The target is an RNA pyrophosphohydrolase from Rhodospirillales, an enzyme of the kind that trims phosphates from the 5′ end of RNA. The site is built largely from loops, with some helix and strand, and mixes hydrophobic and charged side chains.

Target sequence: MTLRETLAYRPNVGIVLFNGKGEIFMARRADLPGDIWQFPQGGIDEGEEPEQAVWREMKEEIGTNNAAMIGKRDGWFLYDLPDHLIGKALHGKYRGQKQQWFLFRFTGHDSDIKLDTFEEIEFTTWRWVPPEDILSGAYNLGFKKEVYERLLPDILAIYQAAPKA

Starting minibinder, 85 residues: MKTEPEYILEAIIMGLDELGKLPEGMTANDFEELAIKAVPYLDEIEKVVDENLETIKEESEEDYEGMKKARGNIREAVKKVLNRL

Backbone model:
């Protein structure tokens, strides 16, 4: 049994936040050179349900919960760490992450978005991005490029099927 | 003036390049990927930086001070990247 086979996935939630034009919130990582853009995401705390975690993460990372949940991708979305990172990445405790992805419609004003309201600043700036631009090469997605390539078709299908506001 | 993350990136690039391990086409915009690539070579990267500090000082006291500080923080910076994947 390899070390990878002994490790669990780290439970995580992700946020896909749509504005009224159907554009998606993306933010630039604060701690990295190279303009890495991501959807907000974070770990699920011990004793926390995924839905509780996603509202907490939204507040922590973008500063507002002025949003309505419009859907959720069924099941866990998994991604694995490369072999050479096993035992080193994610505090050495996990083989990868398992994520529940939630879709929201933004119900606030752009001025409600605050990236600097919590102790650890995750993002330096943000944008509303047309969905067709996310995988076009216009944005550096870093490690998550393959994750978003697998995820986004499912997300957009759910969005198109969701009740209109 | 360069920031500490920029000096750390330069240190990683210097080390990987010396080792013949710098991936083709990588630039400063690829810090996350470079940090991931650096993991097996951290000892060697630190050694390469140490060996170059005096040459850097001869060219720029500012770069020397920046690179010296960055050298002390390479492992922590890589660890931060690895814990946010």
């Amino acid at each position: 049994m390899t070390l990878r086979e002994t490790l669990a996935y780290r439970p995580n939630v992700g946020i896909v936040l749509f504005n009224g034009k159907g554009e998606i919130f993306m933010a630039r990582r604060a701690d990295l050179p190279g303009d890495i853009w991501q959807f907000p995401q974070g770990g699920i705390d011990e004793g926390e349900e995924p839905e509780q975690a996603v509202w907490r993460e939204m507040k922590e990372e973008i500063g507002t919960n002025n949003a309505a949940m419009i859907g959720k991708r069924d099941g866990w979305f998994l991604y694995d760490l490369p072999d050479h990172l096993i035992g080193k990445a994610l505090h050495g405790k996990y083989r990868g992450q398992k994520q529940q992805w939630f879709l929201f419609r933004f119900t606030g004003h752009d001025s409600d978005i605050k990236l600097d309201t919590f102790e650890e600043i995750e993002f330096t700036t943000w944008r509303w991005v047309p969905p067709e631009d996310i995988l076009s090469g216009a944005y550096n997605l870093g490690f998550k490029k393959e994750v978003y390539e697998r995820l986004l078709p499912d997300i957009l299908a759910i969005y198109q099927a969701a009740p209109k506001a | 003036m360069k920031t500490e993350p920029e000096y750390i990136l330069e240190a990683i690039i210097m080390g990987l390049d010396e080792l013949g391990k710098l991936p083709e086409g990588m630039t400063a915009n690829d810090f996350e990927e470079l940090a991931i690539k650096a993991v097996p070579y951290l000892d060697e990267i630190e050694k390469v930086v140490d060996e170059n500090l005096e040459t850097i000082k001869e060219e720029s006291e500012e770069d020397y001070e920046g690179m010296k500080k960055a050298r002390g923080n390479i492992r922590e910076a890589v660890k931060k990247v690895l814990n946010r994947l």

All structures and binding outcomes here are computed predictions, with nothing measured at the bench. Each variant is made from the incumbent, the best design so far, and its swaps are kept only if it takes over. Names like P33 always mean target residues, while binder residues go by position.

What does R to P at position 84 do? The arginine, in helix 4, forms salt bridges with D31 and E120 and lies near the like-charged R29.

Prediction: The variant is a poorer predicted binder and cannot be placed reliably on the target. Proline removes the charge and probably distorts the helix.

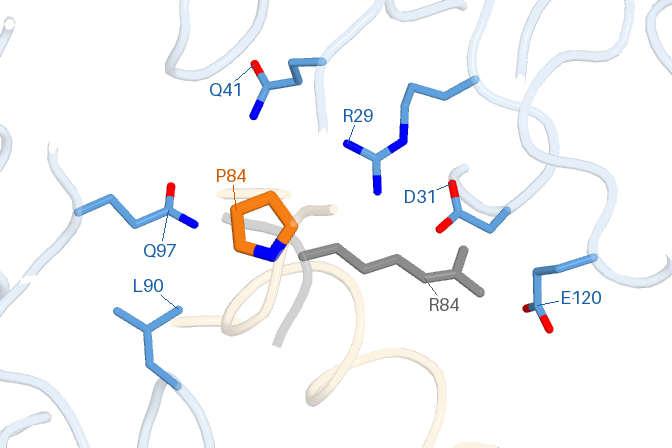
R to P at position 84 near R29, D31 and E120, with the old side chain gray, the new one orange and target residues blue. Throughout, dashed lines are the polar contacts of just the one model drawn; the description keeps to bonds found in a majority of the models.

How about F to S at position 31, where the helix 2 phenylalanine rests against L32 and P33?

Prediction: Modelled binding is improved, and this becomes the incumbent. Serine keeps both contacts and hydrogen-bonds to the P33 backbone. A small residue may fit better against this loop.

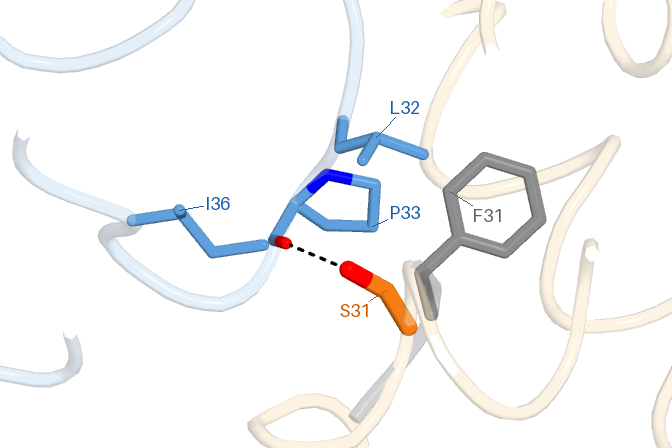
F to S at position 31, beside L32 and P33.

What if S to F at position 31 comes with I to K at position 36? The serine bonds to P33, and the isoleucine, also in helix 2, touches H84 and L85.

Prediction: Computed binding is sharply reduced, with no dependable placement. Restored bulk and a charge facing hydrophobic surface could both contribute.

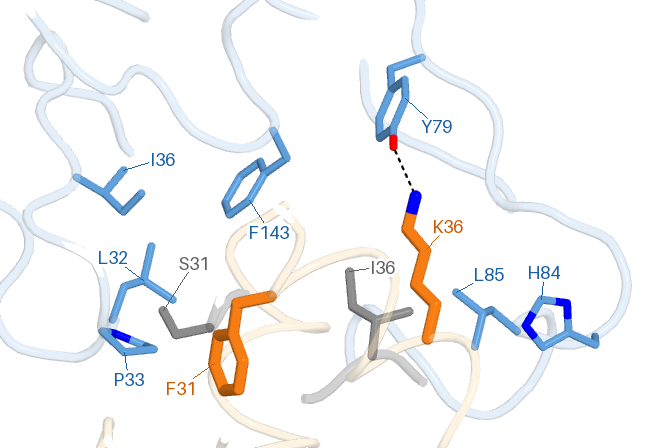
S to F at position 31 and I to K at position 36, with P33, H84 and L85.

What comes of A to I at position 35 and A to Y at position 77? Neither alanine, in helices 2 and 4 respectively, holds a steady target contact.

Prediction: This is a far better predicted binder and the new incumbent. Isoleucine grazes L32, tyrosine hydrogen-bonds to the D31 backbone, and positions 5 and 6 in helix 1 now meet P33. The larger residues may fill space beside the loop, though their effects cannot be separated.

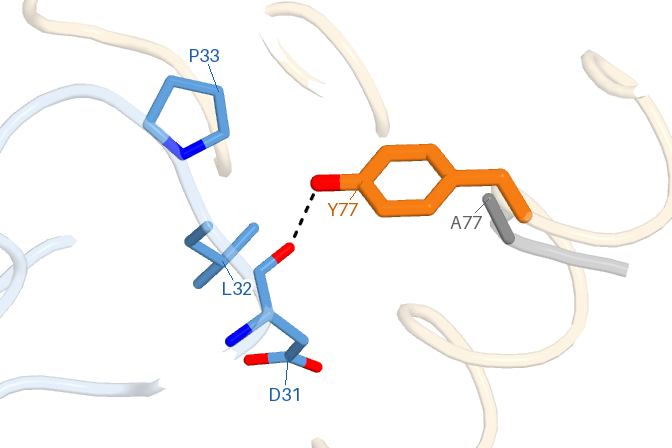
A to Y at position 77, near D31, L32 and P33.

How do Y to N at position 77 and L to W at position 85 fare? The tyrosine bonds to D31. The terminal leucine touches L81 and F143, while its backbone bonds to Y79, Q97 and K144.

Prediction: Expected binding is greatly reduced. Asparagine only brushes D31. Tryptophan adds contacts with Y79, P82 and L85, but the Q97 bond goes, as does position 36's bond to H84. Its bulk may displace neighbouring contacts, compounding the loss of tyrosine's reach.

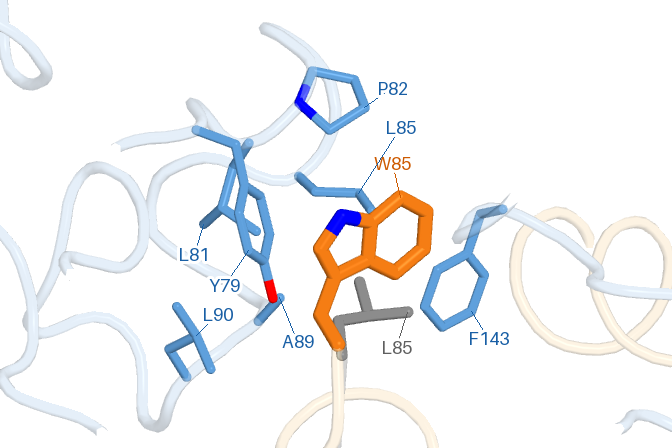
L to W at position 85, among Y79, L81, P82 and F143.

What about P to S at position 5 with S to F at position 31? Both current residues touch P33, the serine also bonding to its backbone.

Prediction: A much poorer predicted binder results. Both replacements reach P33, but the bond disappears and positions 6 and 9 lose contact. Phenylalanine may hold helix 1 away from the loop.

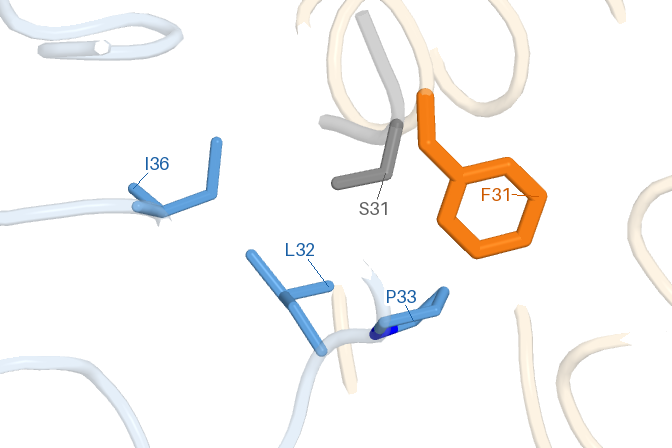
S to F at position 31, beside L32 and P33.

Does pairing E to Y at position 6 with L to F at position 82 matter? The glutamate touches P33. The helix 4 leucine sits against L85 and A89, sharing a backbone hydrogen bond with L90.

Prediction: Modelled binding is heavily reduced, and the binder's placement becomes uncertain. Either ring might crowd the interface, but there are no reliable contacts to judge by.

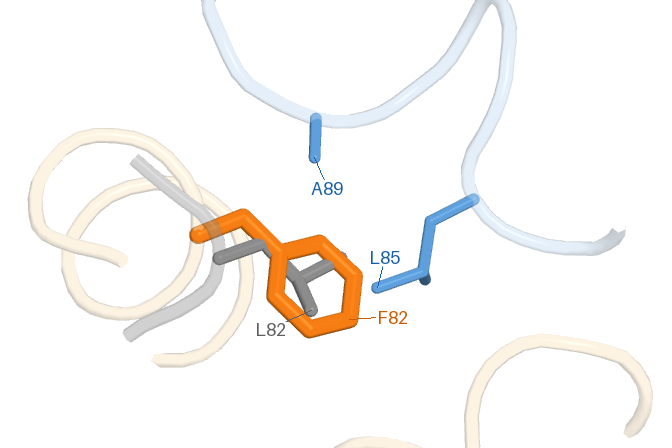
L to F at position 82, by L85 and A89.

And L to D at position 82 with L to V at position 85? The first leucine contacts L85 and A89, the second L81 and F143.

Prediction: The pair makes a poorer predicted binder. Aspartate bonds to the L90 and H91 backbones but leaves L85, while valine keeps F143 but loses L81. New polar bonds apparently fail to repay the lost hydrophobic contact.

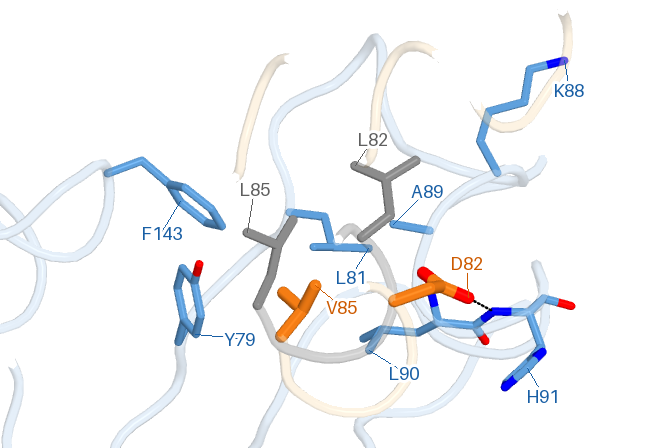
L to D at position 82 and L to V at position 85, with L81, L90, H91 and F143.

What follows from A to L at position 28 and E to L at position 33? The loop alanine skims G34, and the helix 2 glutamate lies against G142.

Prediction: Computed binding is improved, so both swaps join the incumbent. Position 28 now reaches P33, and position 33 still meets G142. Leucine plausibly suits these uncharged surfaces, though either swap could be responsible.

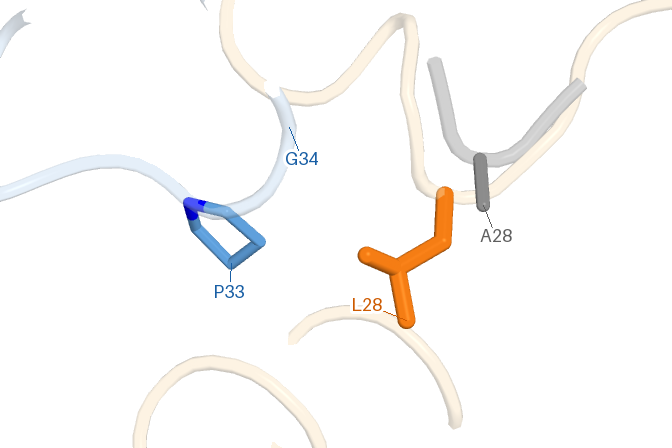
A to L at position 28, near P33 and G34.

Where do V to K at position 81 and N to F at position 83 lead? In helix 4, the valine touches L32, and the asparagine hydrogen-bonds to L90 and H91.

Prediction: This is a far poorer predicted binder. Lysine contacts D31 and L32, phenylalanine leans on H91 without those bonds, and position 28 loses P33. The missing amide is one likely cost.

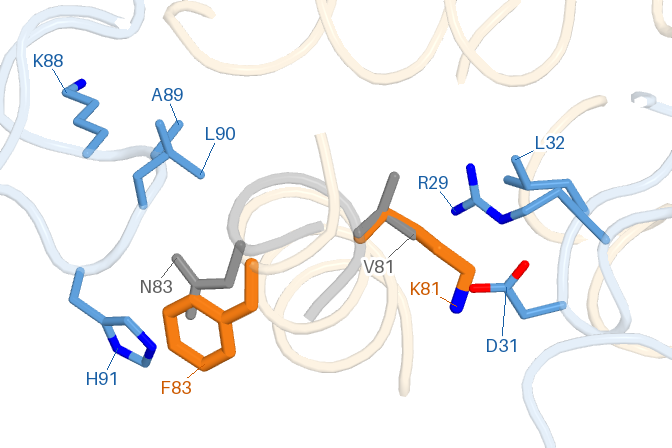
V to K at position 81 and N to F at position 83, with D31, L32, L90 and H91.

What of E to L at position 6 and N to S at position 83? The glutamate meets P33, and the asparagine bonds to L90 and H91.

Prediction: Expected binding is reduced. Leucine hardly reaches P33, and position 28 slips off it. Serine touches H91 but seems too short to reproduce asparagine's bonds.

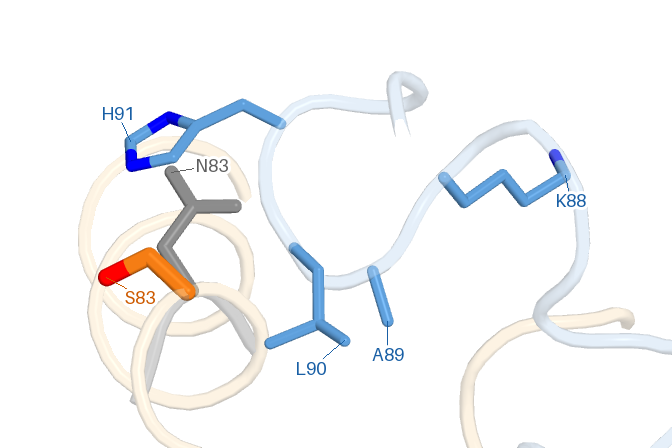
N to S at position 83, near L90 and H91.

How do L to I at position 9 and S to A at position 31 compare? The helix 1 leucine and the serine both touch P33, the serine with a hydrogen bond.

Prediction: Modelled binding is essentially unchanged, and the incumbent stays. Both replacements touch P33. Alanine lacks the bond, suggesting that smallness matters more than the hydroxyl at position 31.

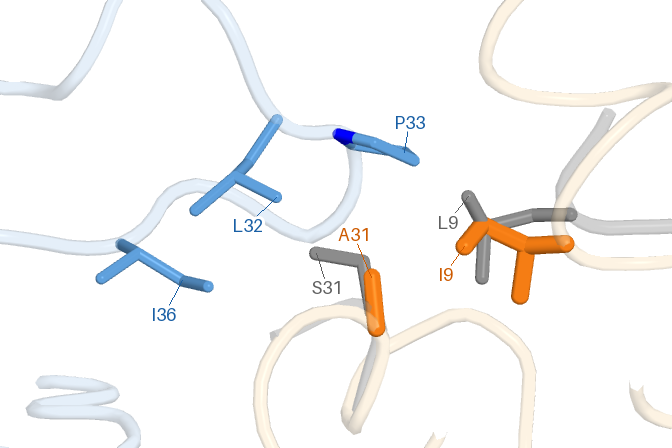
L to I at position 9 and S to A at position 31, around L32 and P33.

What happens with L to M at position 28 and S to I at position 31, where both current residues contact P33?

Prediction: Computed binding is strongly reduced. Methionine leaves P33 and only grazes G34. Isoleucine touches L32 and P33 without the hydrogen bond. This fits a size limit at position 31, although methionine may share the blame.

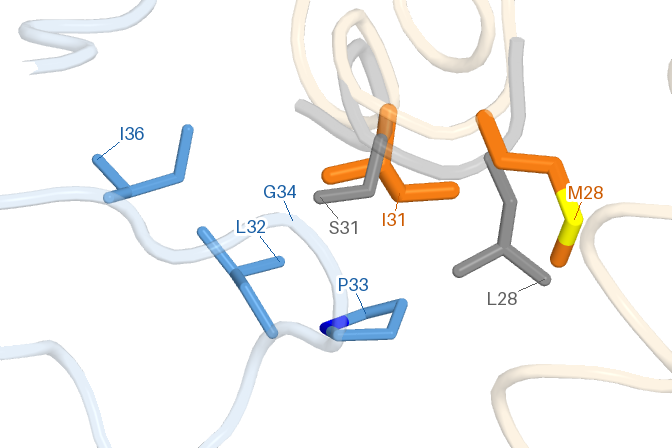
L to M at position 28 and S to I at position 31, with L32, P33 and G34.

What do P to S at position 5 and L to E at position 33 bring? The proline rests on P33, the leucine on G142.

Prediction: They give a poorer predicted binder. Serine retains P33, but glutamate finds no lasting contact. Both swaps add polarity where nonpolar surface may serve better.

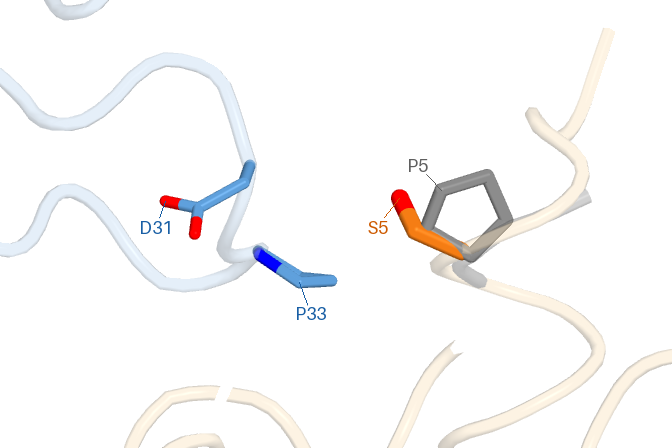
P to S at position 5, near D31 and P33.

How about P to L at position 5 with V to G at position 81? The proline touches P33, the valine L32.

Prediction: Expected binding is much reduced. Leucine reaches L32 and P33, but glycine loses L32, position 6 loses P33 and position 77 loses its D31 bond. Glycine may loosen helix 4, or leucine may shift the fit.

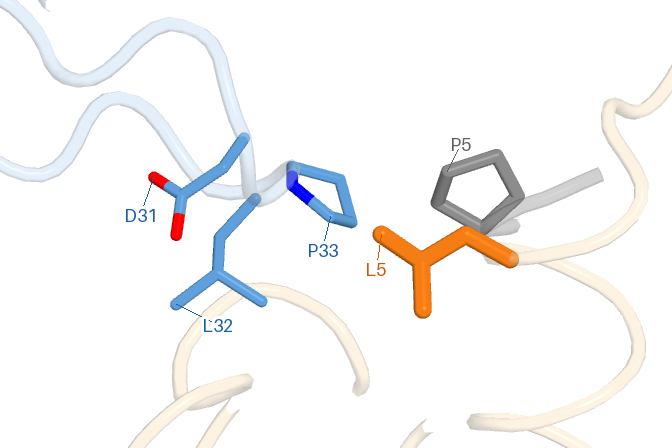
P to L at position 5, by D31, L32 and P33.

What about E to K at position 32 with I to K at position 36? The helix 2 glutamate forms a salt bridge with R29 and bonds to the F143 backbone. The isoleucine nestles against L85 and F143.

Prediction: The variant is a far poorer predicted binder, with no trustworthy bound arrangement. One lysine probably repels R29, while the other brings charge to a hydrophobic patch.

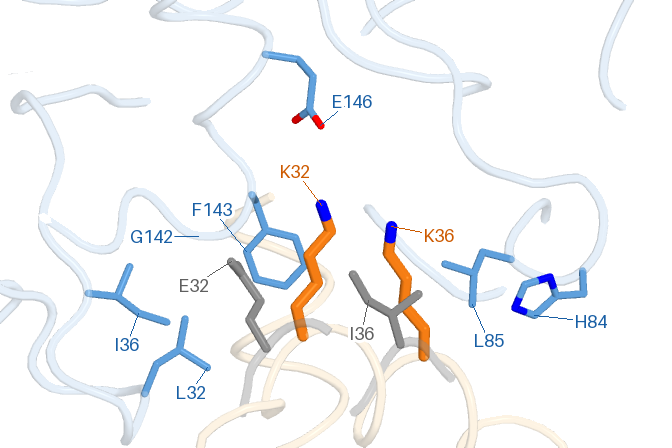
E to K at position 32 and I to K at position 36, with L32, H84, L85 and F143.

The best design overall is a far better predicted binder than the start, with a confidently modelled interface. It carries L at position 28, S at 31, L at 33, I at 35 and Y at 77.

Final sequence: MKTEPEYILEAIIMGLDELGKLPEGMTLNDSELLIIKAVPYLDEIEKVVDENLETIKEESEEDYEGMKKARGNIREYVKKVLNRL

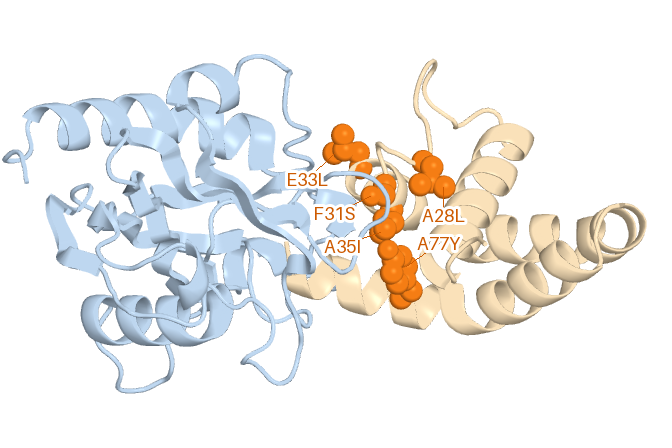
The final complex, with the target pale blue, the binder pale orange and side chains that differ from the start as orange spheres.

The predictions favor a binder that closely surrounds the target loop from D31 to G34. That means a small residue, serine or alanine, at position 31, nonpolar side chains at 5, 9, 28, 35 and 81, and tyrosine at 77. Hydrophobic residues at positions 33, 36, 82 and 85 cover G142, F143, L81 and L85. The polar anchors are glutamate at position 32 for R29, asparagine at 83 for L90 and H91, and arginine at 84 for D31, E120 and E122.

Most swaps come in pairs, so the clearest things to avoid are phenylalanine at position 31 and proline at 84. More tentatively, the predictions also disfavor lysine at positions 32 and 36, lysine or glycine at 81, aromatic or shorter replacements for leucine at 82 and 85, and giving up the amide at 83.